# Nanobody against a four-helix copper-binding protein: what each edit does at the interface

The target is a four-helix bundle copper-binding protein from Cytophagales, possibly just one domain of it.

Target sequence: MEAMQHEHTHTDTCFDCAETCERCVTALLEMGEEDSKGHDLTACIKLCRDCADICTLCGRLEARGSQFMKSYMTVCAEACEACAAECEKHADHVAHCKACAEACRKCAEECRAMAA

The binder is a nanobody (VHH), numbered sequentially along the chain rather than by an antibody scheme.

Starting design: QVQLQESGGGLVQAGGSLRLSCAASGSTDRIAIMGWYRQAPGKEREFVAGIFRSGRAAYADSVKGRFTISRDNAKNTVYLQMNSLKPEDTAVYYCAVILKGSFSGRISGEEEYNYWGQGTQVTVSS

Predicted complex (target, then binder):
């Protein structure tokens, strides 16, 4: 039995990002007009939904060592960057958007380092 | 081609501090990750710390809380601030880089590093 090593991997980063995006969507959908304070959150919701799905697939491809992982990293990076940029517009007034933007920036950075 | 030059090594008493620097030259716009490894006499080279262009860092468990990696992207230089040094930290410290496209998700994977410096000796006396 090999010694256990609990190094945080890109697979973990992908699934953390997907989870954070999913929680962000849920939080935004549960906000009332009072809490949103007139901000239009539609683009953020749409991008977080896409990013959650894309990062879920990214994590699965990484975990199985897929031959398509490197080519997929560009799509994952683009989705995470777009989601992060949109979430950052709301980071000062929606805590879930701040957390999501941070997770997306981390995921995108790793994807860009993996892509050519 | 990337060339790496370490500096800042030396002799220090246990409990003391040192700051290592590593300047990169050549095709530096292609560097994705900069890292530090160390090799003690008679031991295999081991990961110490690594850092993305964004400043996000990872550390070996043996140095967490004592060492801090940082980088200056404008100068293409990575630093390793080593505090609370112990005799066990005695080693040759190597700077290394991962190029864009070479990263496979493990910043501590020695095989992922494309270019290495010549090393700088750190000796911690008891």
């Amino acid at each position: 039995m090999e010694a256990m090593q609990h190094e945080h991997t890109h697979t973990d980063t992908c699934f953390d990002c997907a989870e954070t995006c999913e929680r962000c969507v849920t939080a935004l959908l549960e906000m009332g007009e009072e809490d949103s304070k007139g901000h239009d959150l539609t683009a953020c919701i749409k991008l977080c939904r896409d990013c959650a799905d894309i990062c879920t697939l990214c994590g699965r491809l990484e975990a199985r060592g897929s031959q398509f992982m490197k080519s997929y990293m560009t799509v994952c990076a683009e989705a995470c960057e777009a989601c992060a940029a949109e979430c950052e517009k709301h980071a000062d007034h929606v805590a879930h958007c701040k957390a999501c933007a941070e997770a997306c920036r981390k995921c995108a950075e790793e994807c860009r380092a993996m892509a050519a | 081609q990337v060339q790496l030059q370490e500096s800042g090594g030396g002799l220090v008493q246990a409990g003391g501090s040192l700051r290592l620097s590593c300047a990169a030259s050549g095709s530096t716009d292609r560097i994705a990750i900069m890292g530090w490894y160390r090799q003690a006499p008679g031991k295999e080279r081991e990961f110490v710390a690594g850092i993305f262009r964004s400043g996000r860092a990872a550390y070996a468990d043996s140095v967490k809380g004592r060492f801090t990696i940082s980088r200056d992207n404008a100068k293409n230089t990575v630093y390793l601030q080593m505090n609370s040094l112990k005799p066990e930290d005695t080693a040759v410290y190597y700077c290394a880089v991962i190029l864009k496209g070479s990263f496979s998700g493990r910043i501590s994977g020695e095989e992922e590093y494309n270019y290495w410096g010549q090393g700088t000796q750190v000796t911690v006396s008891s």

Everything here, poses and rankings alike, comes from a computer model scoring the interface; nothing has been measured.

In the starting pose, CDR2 and CDR3 do most of the work. The binder's F52 lies against the target's E109 and E110, S54 hydrogen-bonds to E109, and R56 forms salt bridges with both acids, although the target's K106 puts a like charge nearby. In CDR3, G101 uses its backbone to hydrogen-bond with the target's K70 and A113, F103 covers E110, A113 and M114, and S108 hydrogen-bonds to E7. A32 in CDR1 adds a small contact with A113. So the surface is mixed: acids beside a small greasy patch.

Each round below tests its edits on the baseline, meaning the best design so far.

## 1. G105H and R106K

Both edits sit in CDR3. In the baseline, G105 lightly grazes the target's T9, H10 and M114, while R106 has glancing contact with E7 and T9.

The pair ranks worse, so the starting design remains the baseline. The model can't place the new loop with confidence, so there are no reliable new contacts to read. Histidine is much bulkier than glycine, which may disturb the loop, but the edits came together and neither can be blamed alone.

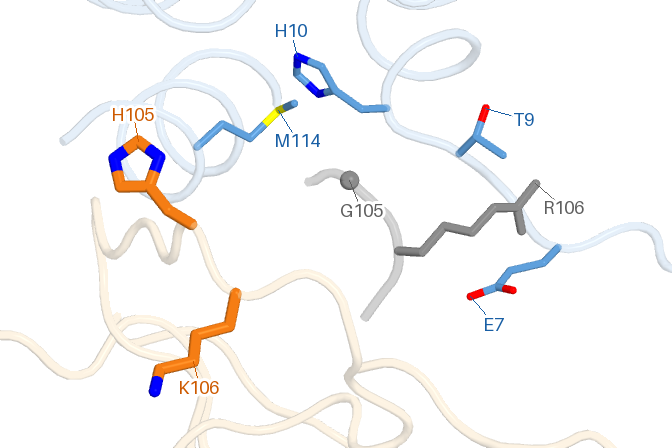
Close-up of G105H and R106K laid onto the earlier pose, with the target's E7, T9, H10 and M114; the old side chains are gray, the new ones orange and the target's residues blue. The close-ups each come from a single predicted structure, whose polar contacts are dashed; the discussion ignores those that don't recur across predictions.

## 2. K100Y

K100, also in CDR3, sits at the edge of the interface, with only slight contact to the target's A113 and A115.

With tyrosine here, the design is far more likely to bind, by the model, and K100Y joins the baseline. Y100 now rests against the target's R112 and A113, and S54 gains a backbone hydrogen bond to E109. The likely reason is that a broad aromatic ring covers this surface better than a flexible charged chain, which also has the same charge as R112.

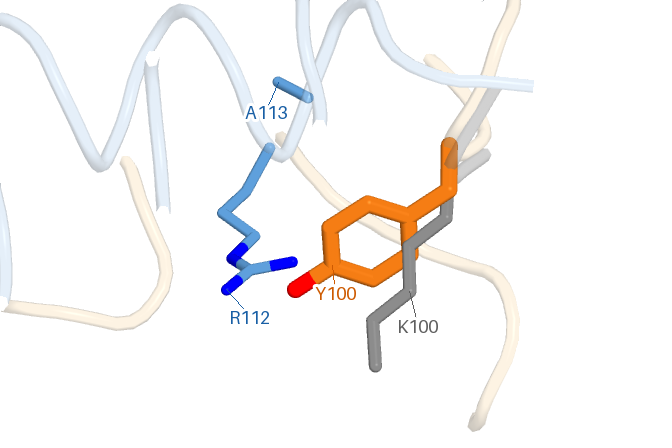
Close-up of K100Y with the target's R112 and A113.

## 3. S54P

S54 in CDR2 now holds the target's E109 in two ways: through its backbone and through a further hydrogen bond.

Proline makes the design far less likely to bind, by the model, and the baseline keeps S54. No dependable pose comes back. Proline has no hydroxyl and stiffens the backbone, so it probably can't keep up serine's hydrogen bonding to E109.

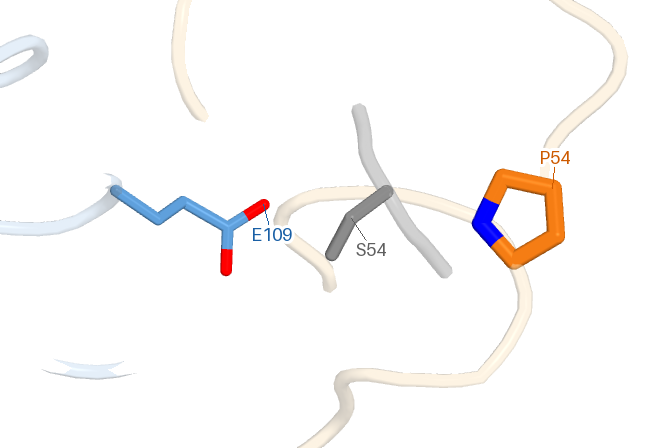
Close-up of S54P laid onto the earlier pose, with the target's E109.

## 4. S108G

S108, late in CDR3, hydrogen-bonds to the target's E7. Glycine removes its side chain altogether.

The variant ranks about level with the baseline, which stays unchanged. G108 only skims E7, and the hydrogen bond is gone. Presumably that bond, to a single polar residue, adds little to the predicted binding.

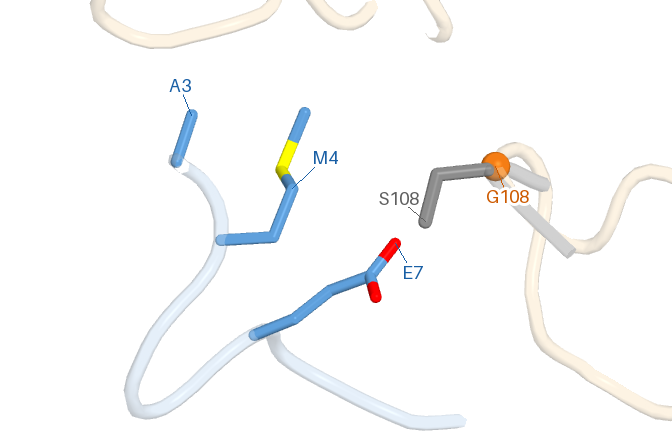
Close-up of S108G with the target's A3, M4 and E7.

## 5. Y100D

This edit returns to position 100, where the baseline's tyrosine covers the target's R112 and A113. Aspartate is smaller and negatively charged.

It ranks worse, and Y100 stays. D100 shifts its contact to the target's A116. An acid might have been expected to pair with R112, but no such contact appears; the loss of aromatic surface is the simpler explanation.

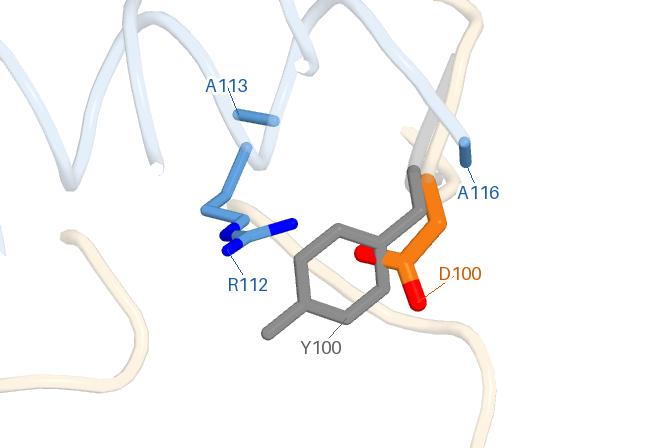
Close-up of Y100D with the target's R112, A113 and A116.

## 6. F103Y

F103 is the CDR3 aromatic lying over the target's E110, A113 and M114. Tyrosine keeps the ring and adds a hydroxyl.

This version ranks better, and F103Y enters the baseline. Y103 covers the same three residues, and its backbone now hydrogen-bonds with the backbone of A113. A ring with a polar edge plausibly suits a patch that is part greasy, part acidic, though the contacts don't show what the hydroxyl itself does.

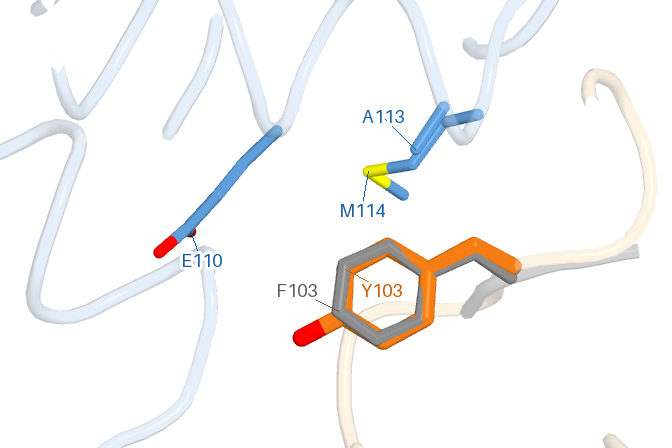
Close-up of F103Y with the target's E110, A113 and M114.

## 7. Y100G and I107F

Y100 rests on the target's R112 and A113, while I107, further along CDR3, just grazes E7. One edit strips a side chain away; the other swaps a branched aliphatic for an aromatic ring.

Together they leave the design far less likely to bind, by the model, so neither is kept. The pose is no longer trustworthy. Losing the tyrosine's surface probably hurts, as glycine offers nothing in its place, but the share due to I107F is unknown.

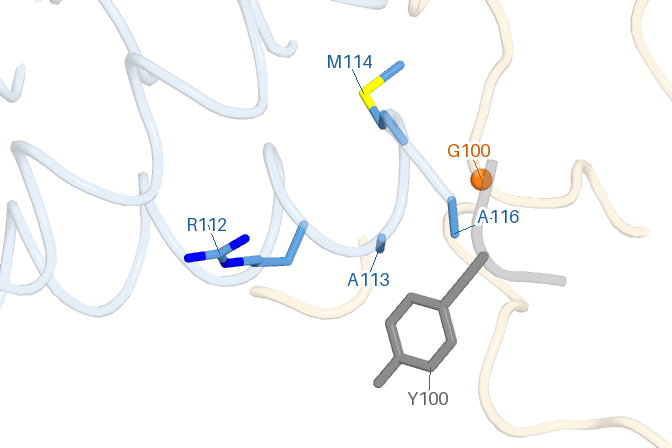
Close-up of Y100G with the target's R112, A113, M114 and A116.

## 8. A58F and S104R

A58 in CDR2 makes no steady contact with the target. S104 in CDR3 lightly meets E62 and M114.

The double edit ranks better, and both changes become part of the baseline. F58 now packs against the target's H8, while R104 still has only light contact with E62 and M114. The like-charge approach of R56 to K106 disappears, as does a backbone hydrogen bond from S108 to E7. The new aromatic contact with H8 is a reasonable explanation, but the pair doesn't reveal how much R104 contributes.

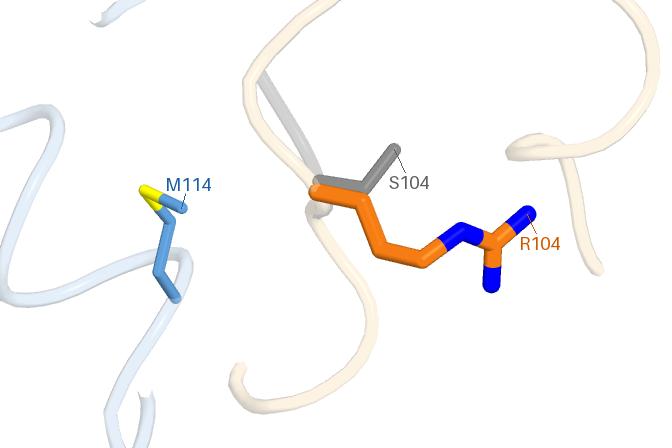
Close-up of S104R with the target's M114.

## 9. G101Q

G101 works entirely through its backbone, hydrogen-bonding to the target's K70 and with the backbone of A113. Glutamine adds a long polar side chain at that point.

The result is far less likely to bind, by the model, and G101 stays. The model finds no placement it trusts. Where the backbone itself lies this close to the target, a bulky side chain probably gets in the way.

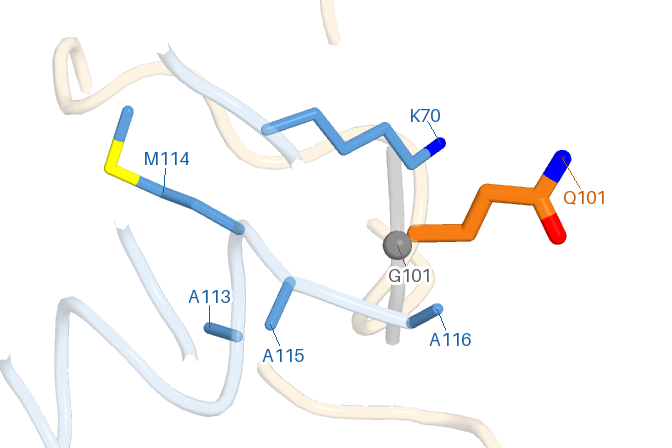
Close-up of G101Q laid onto the earlier pose, with the target's K70, A113, M114, A115 and A116.

## 10. Y103D

Y103 covers the target's E110, A113 and M114 and shares a backbone hydrogen bond with A113. Here it becomes aspartate.

The variant ranks far worse, and the tyrosine remains in the baseline. Its pose is unreliable. Aspartate gives up the ring and brings a negative charge towards E110, a poor match on both counts.

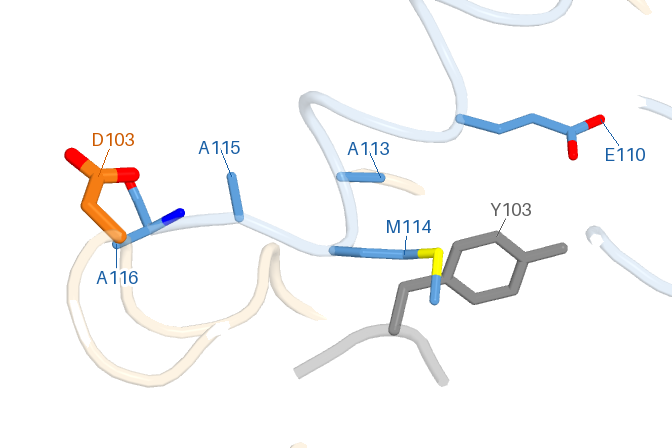
Close-up of Y103D laid onto the earlier pose, with the target's E110, A113, M114, A115 and A116.

## 11. F52R and S54N

Both edits fall in CDR2. F52 lies against the target's E109 and E110, and S54 hydrogen-bonds to E109.

The model rates this pair far less likely to bind, and the baseline is unchanged. It offers no firm pose. Arginine's positive charge looks attractive beside two acids, yet that evidently doesn't rescue the pair; loss of the aromatic ring may be part of the problem, but S54N could be too.

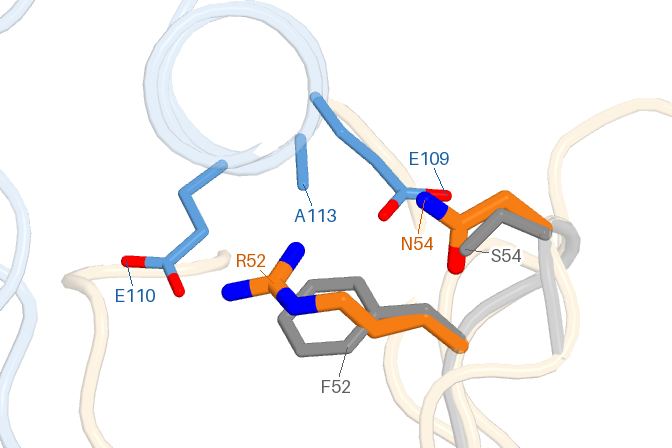
Close-up of F52R and S54N laid onto the earlier pose, with the target's E109, E110 and A113.

## 12. R53K

R53, between those two CDR2 residues, has slight contact with the target's E109. Lysine keeps the positive charge.

The ranking hardly moves, and R53 is retained. K53 meets E109 just as lightly. A like-for-like charge at a marginal contact would be expected to change little.

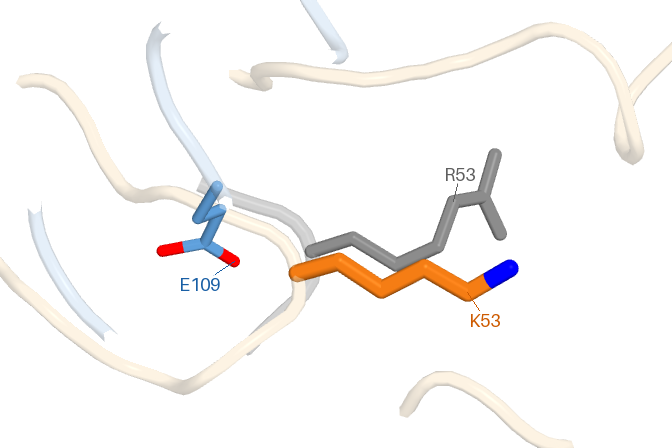
Close-up of R53K with the target's E109.

## 13. E112Q

E112 lies near the end of CDR3 and has no steady contact with the target. Glutamine is similar in size but neutral.

The edited design ranks better, and E112Q is carried forward. Q112 makes no steady contact either, so the contacts don't explain the gain. One tentative idea is that removing a negative charge eases longer-range repulsion from the acids around this site.

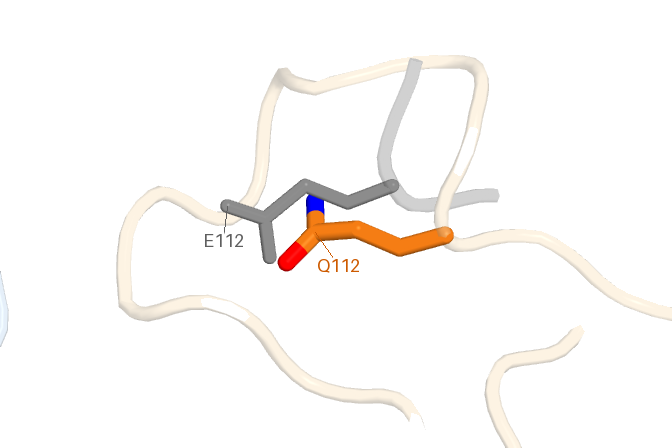
Close-up of E112Q, with no target residue close enough to be drawn.

## 14. S54R

S54 still makes its backbone and additional hydrogen bonds to the target's E109. Arginine is far larger and positively charged.

The design becomes far less likely to bind, by the model, so the baseline keeps serine. No convincing pose emerges. Opposite charge to E109 isn't enough here; arginine's size is the likelier obstacle.

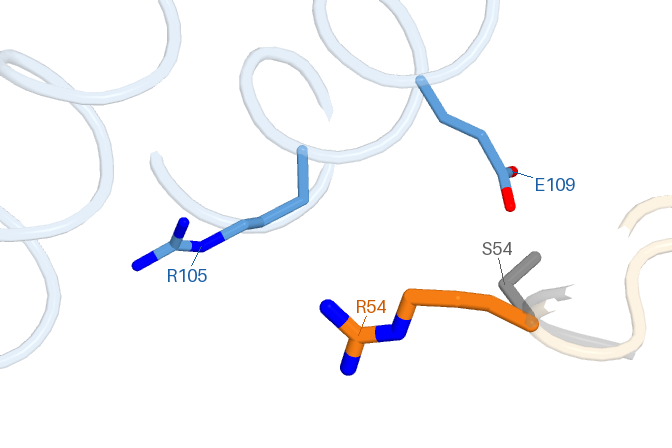
Close-up of S54R laid onto the earlier pose, with the target's R105 and E109.

## 15. F52H

F52 keeps its place against the target's E109 and E110. Histidine also has a ring, but a smaller and more polar one.

It ranks far worse, and F52 stays. Again the model gives no pose worth trusting. Phenylalanine's larger, greasier ring seems to matter, not merely the presence of a ring.

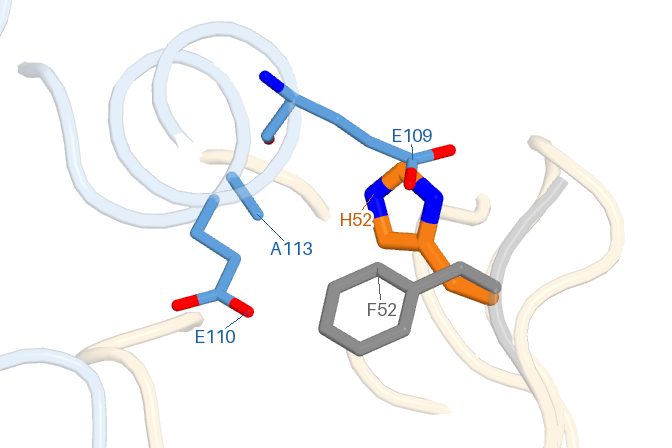
Close-up of F52H laid onto the earlier pose, with the target's E109, E110 and A113.

## 16. F58D

F58 packs against the target's H8. Aspartate replaces that ring with a short, charged side chain.

The model calls this far less likely to bind, and F58 is kept. The binder settles in a different pose, in which D58 has no steady contact with the target. That fits a role for the aromatic ring in holding the present arrangement.

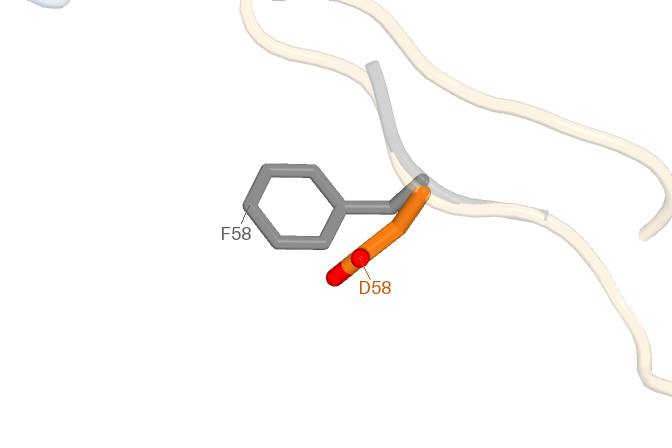
Close-up of F58D with the old binder laid onto the new pose, and no target residue close enough to be drawn.

## 17. I107H

I107 only brushes the target's E7. Histidine is more polar and carries a ring.

This variant ranks far worse, and I107 remains. There is no reliable pose. So light a contact doesn't explain so large a drop; perhaps the greasy isoleucine helps the loop keep its shape.

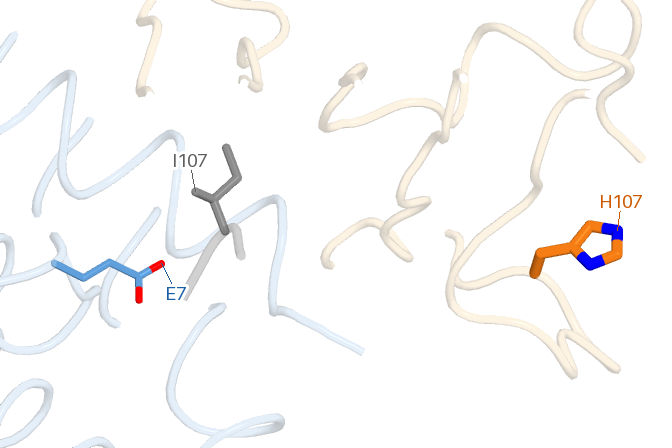
Close-up of I107H laid onto the earlier pose, with the target's E7.

## The final design

The best design is the baseline from round 13, carrying K100Y, F103Y, A58F, S104R and E112Q. It ranks far better than the start, and the model is confident in its predicted interface.

Final design: QVQLQESGGGLVQAGGSLRLSCAASGSTDRIAIMGWYRQAPGKEREFVAGIFRSGRAFYADSVKGRFTISRDNAKNTVYLQMNSLKPEDTAVYYCAVILYGSYRGRISGEEQYNYWGQGTQVTVSS

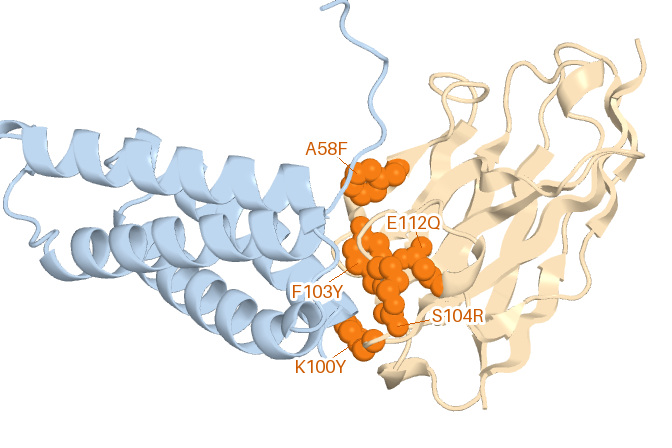
The whole final complex, with the target in pale blue, the binder in pale orange and the side chains that differ from the start as orange spheres.

## What this target wants from a binder

The predictions favor aromatic side chains at four positions: F52 against the target's E109 and E110, F58 against H8, Y100 against R112 and A113, and Y103 over E110, A113 and M114. Aspartate ranks worse at 58, 100 and 103, and histidine can't stand in for F52.

They also favor small residues where the binder's backbone meets the target. Keep S54 for E109, since proline and arginine both fare far worse, and keep G101 for K70 and A113. R56 forms salt bridges with E109 and E110 throughout, but no edit tests it.

Some positions are more forgiving: 53 accepts arginine or lysine, and 108 accepts serine or glycine. I107 is best left alone, despite its slight contact. R104 arrived together with F58, and G105 and R106 were changed only as a pair, so their separate contributions remain open. The gain from E112Q hints that extra negative charge near this acidic site is worth avoiding, even away from direct contact.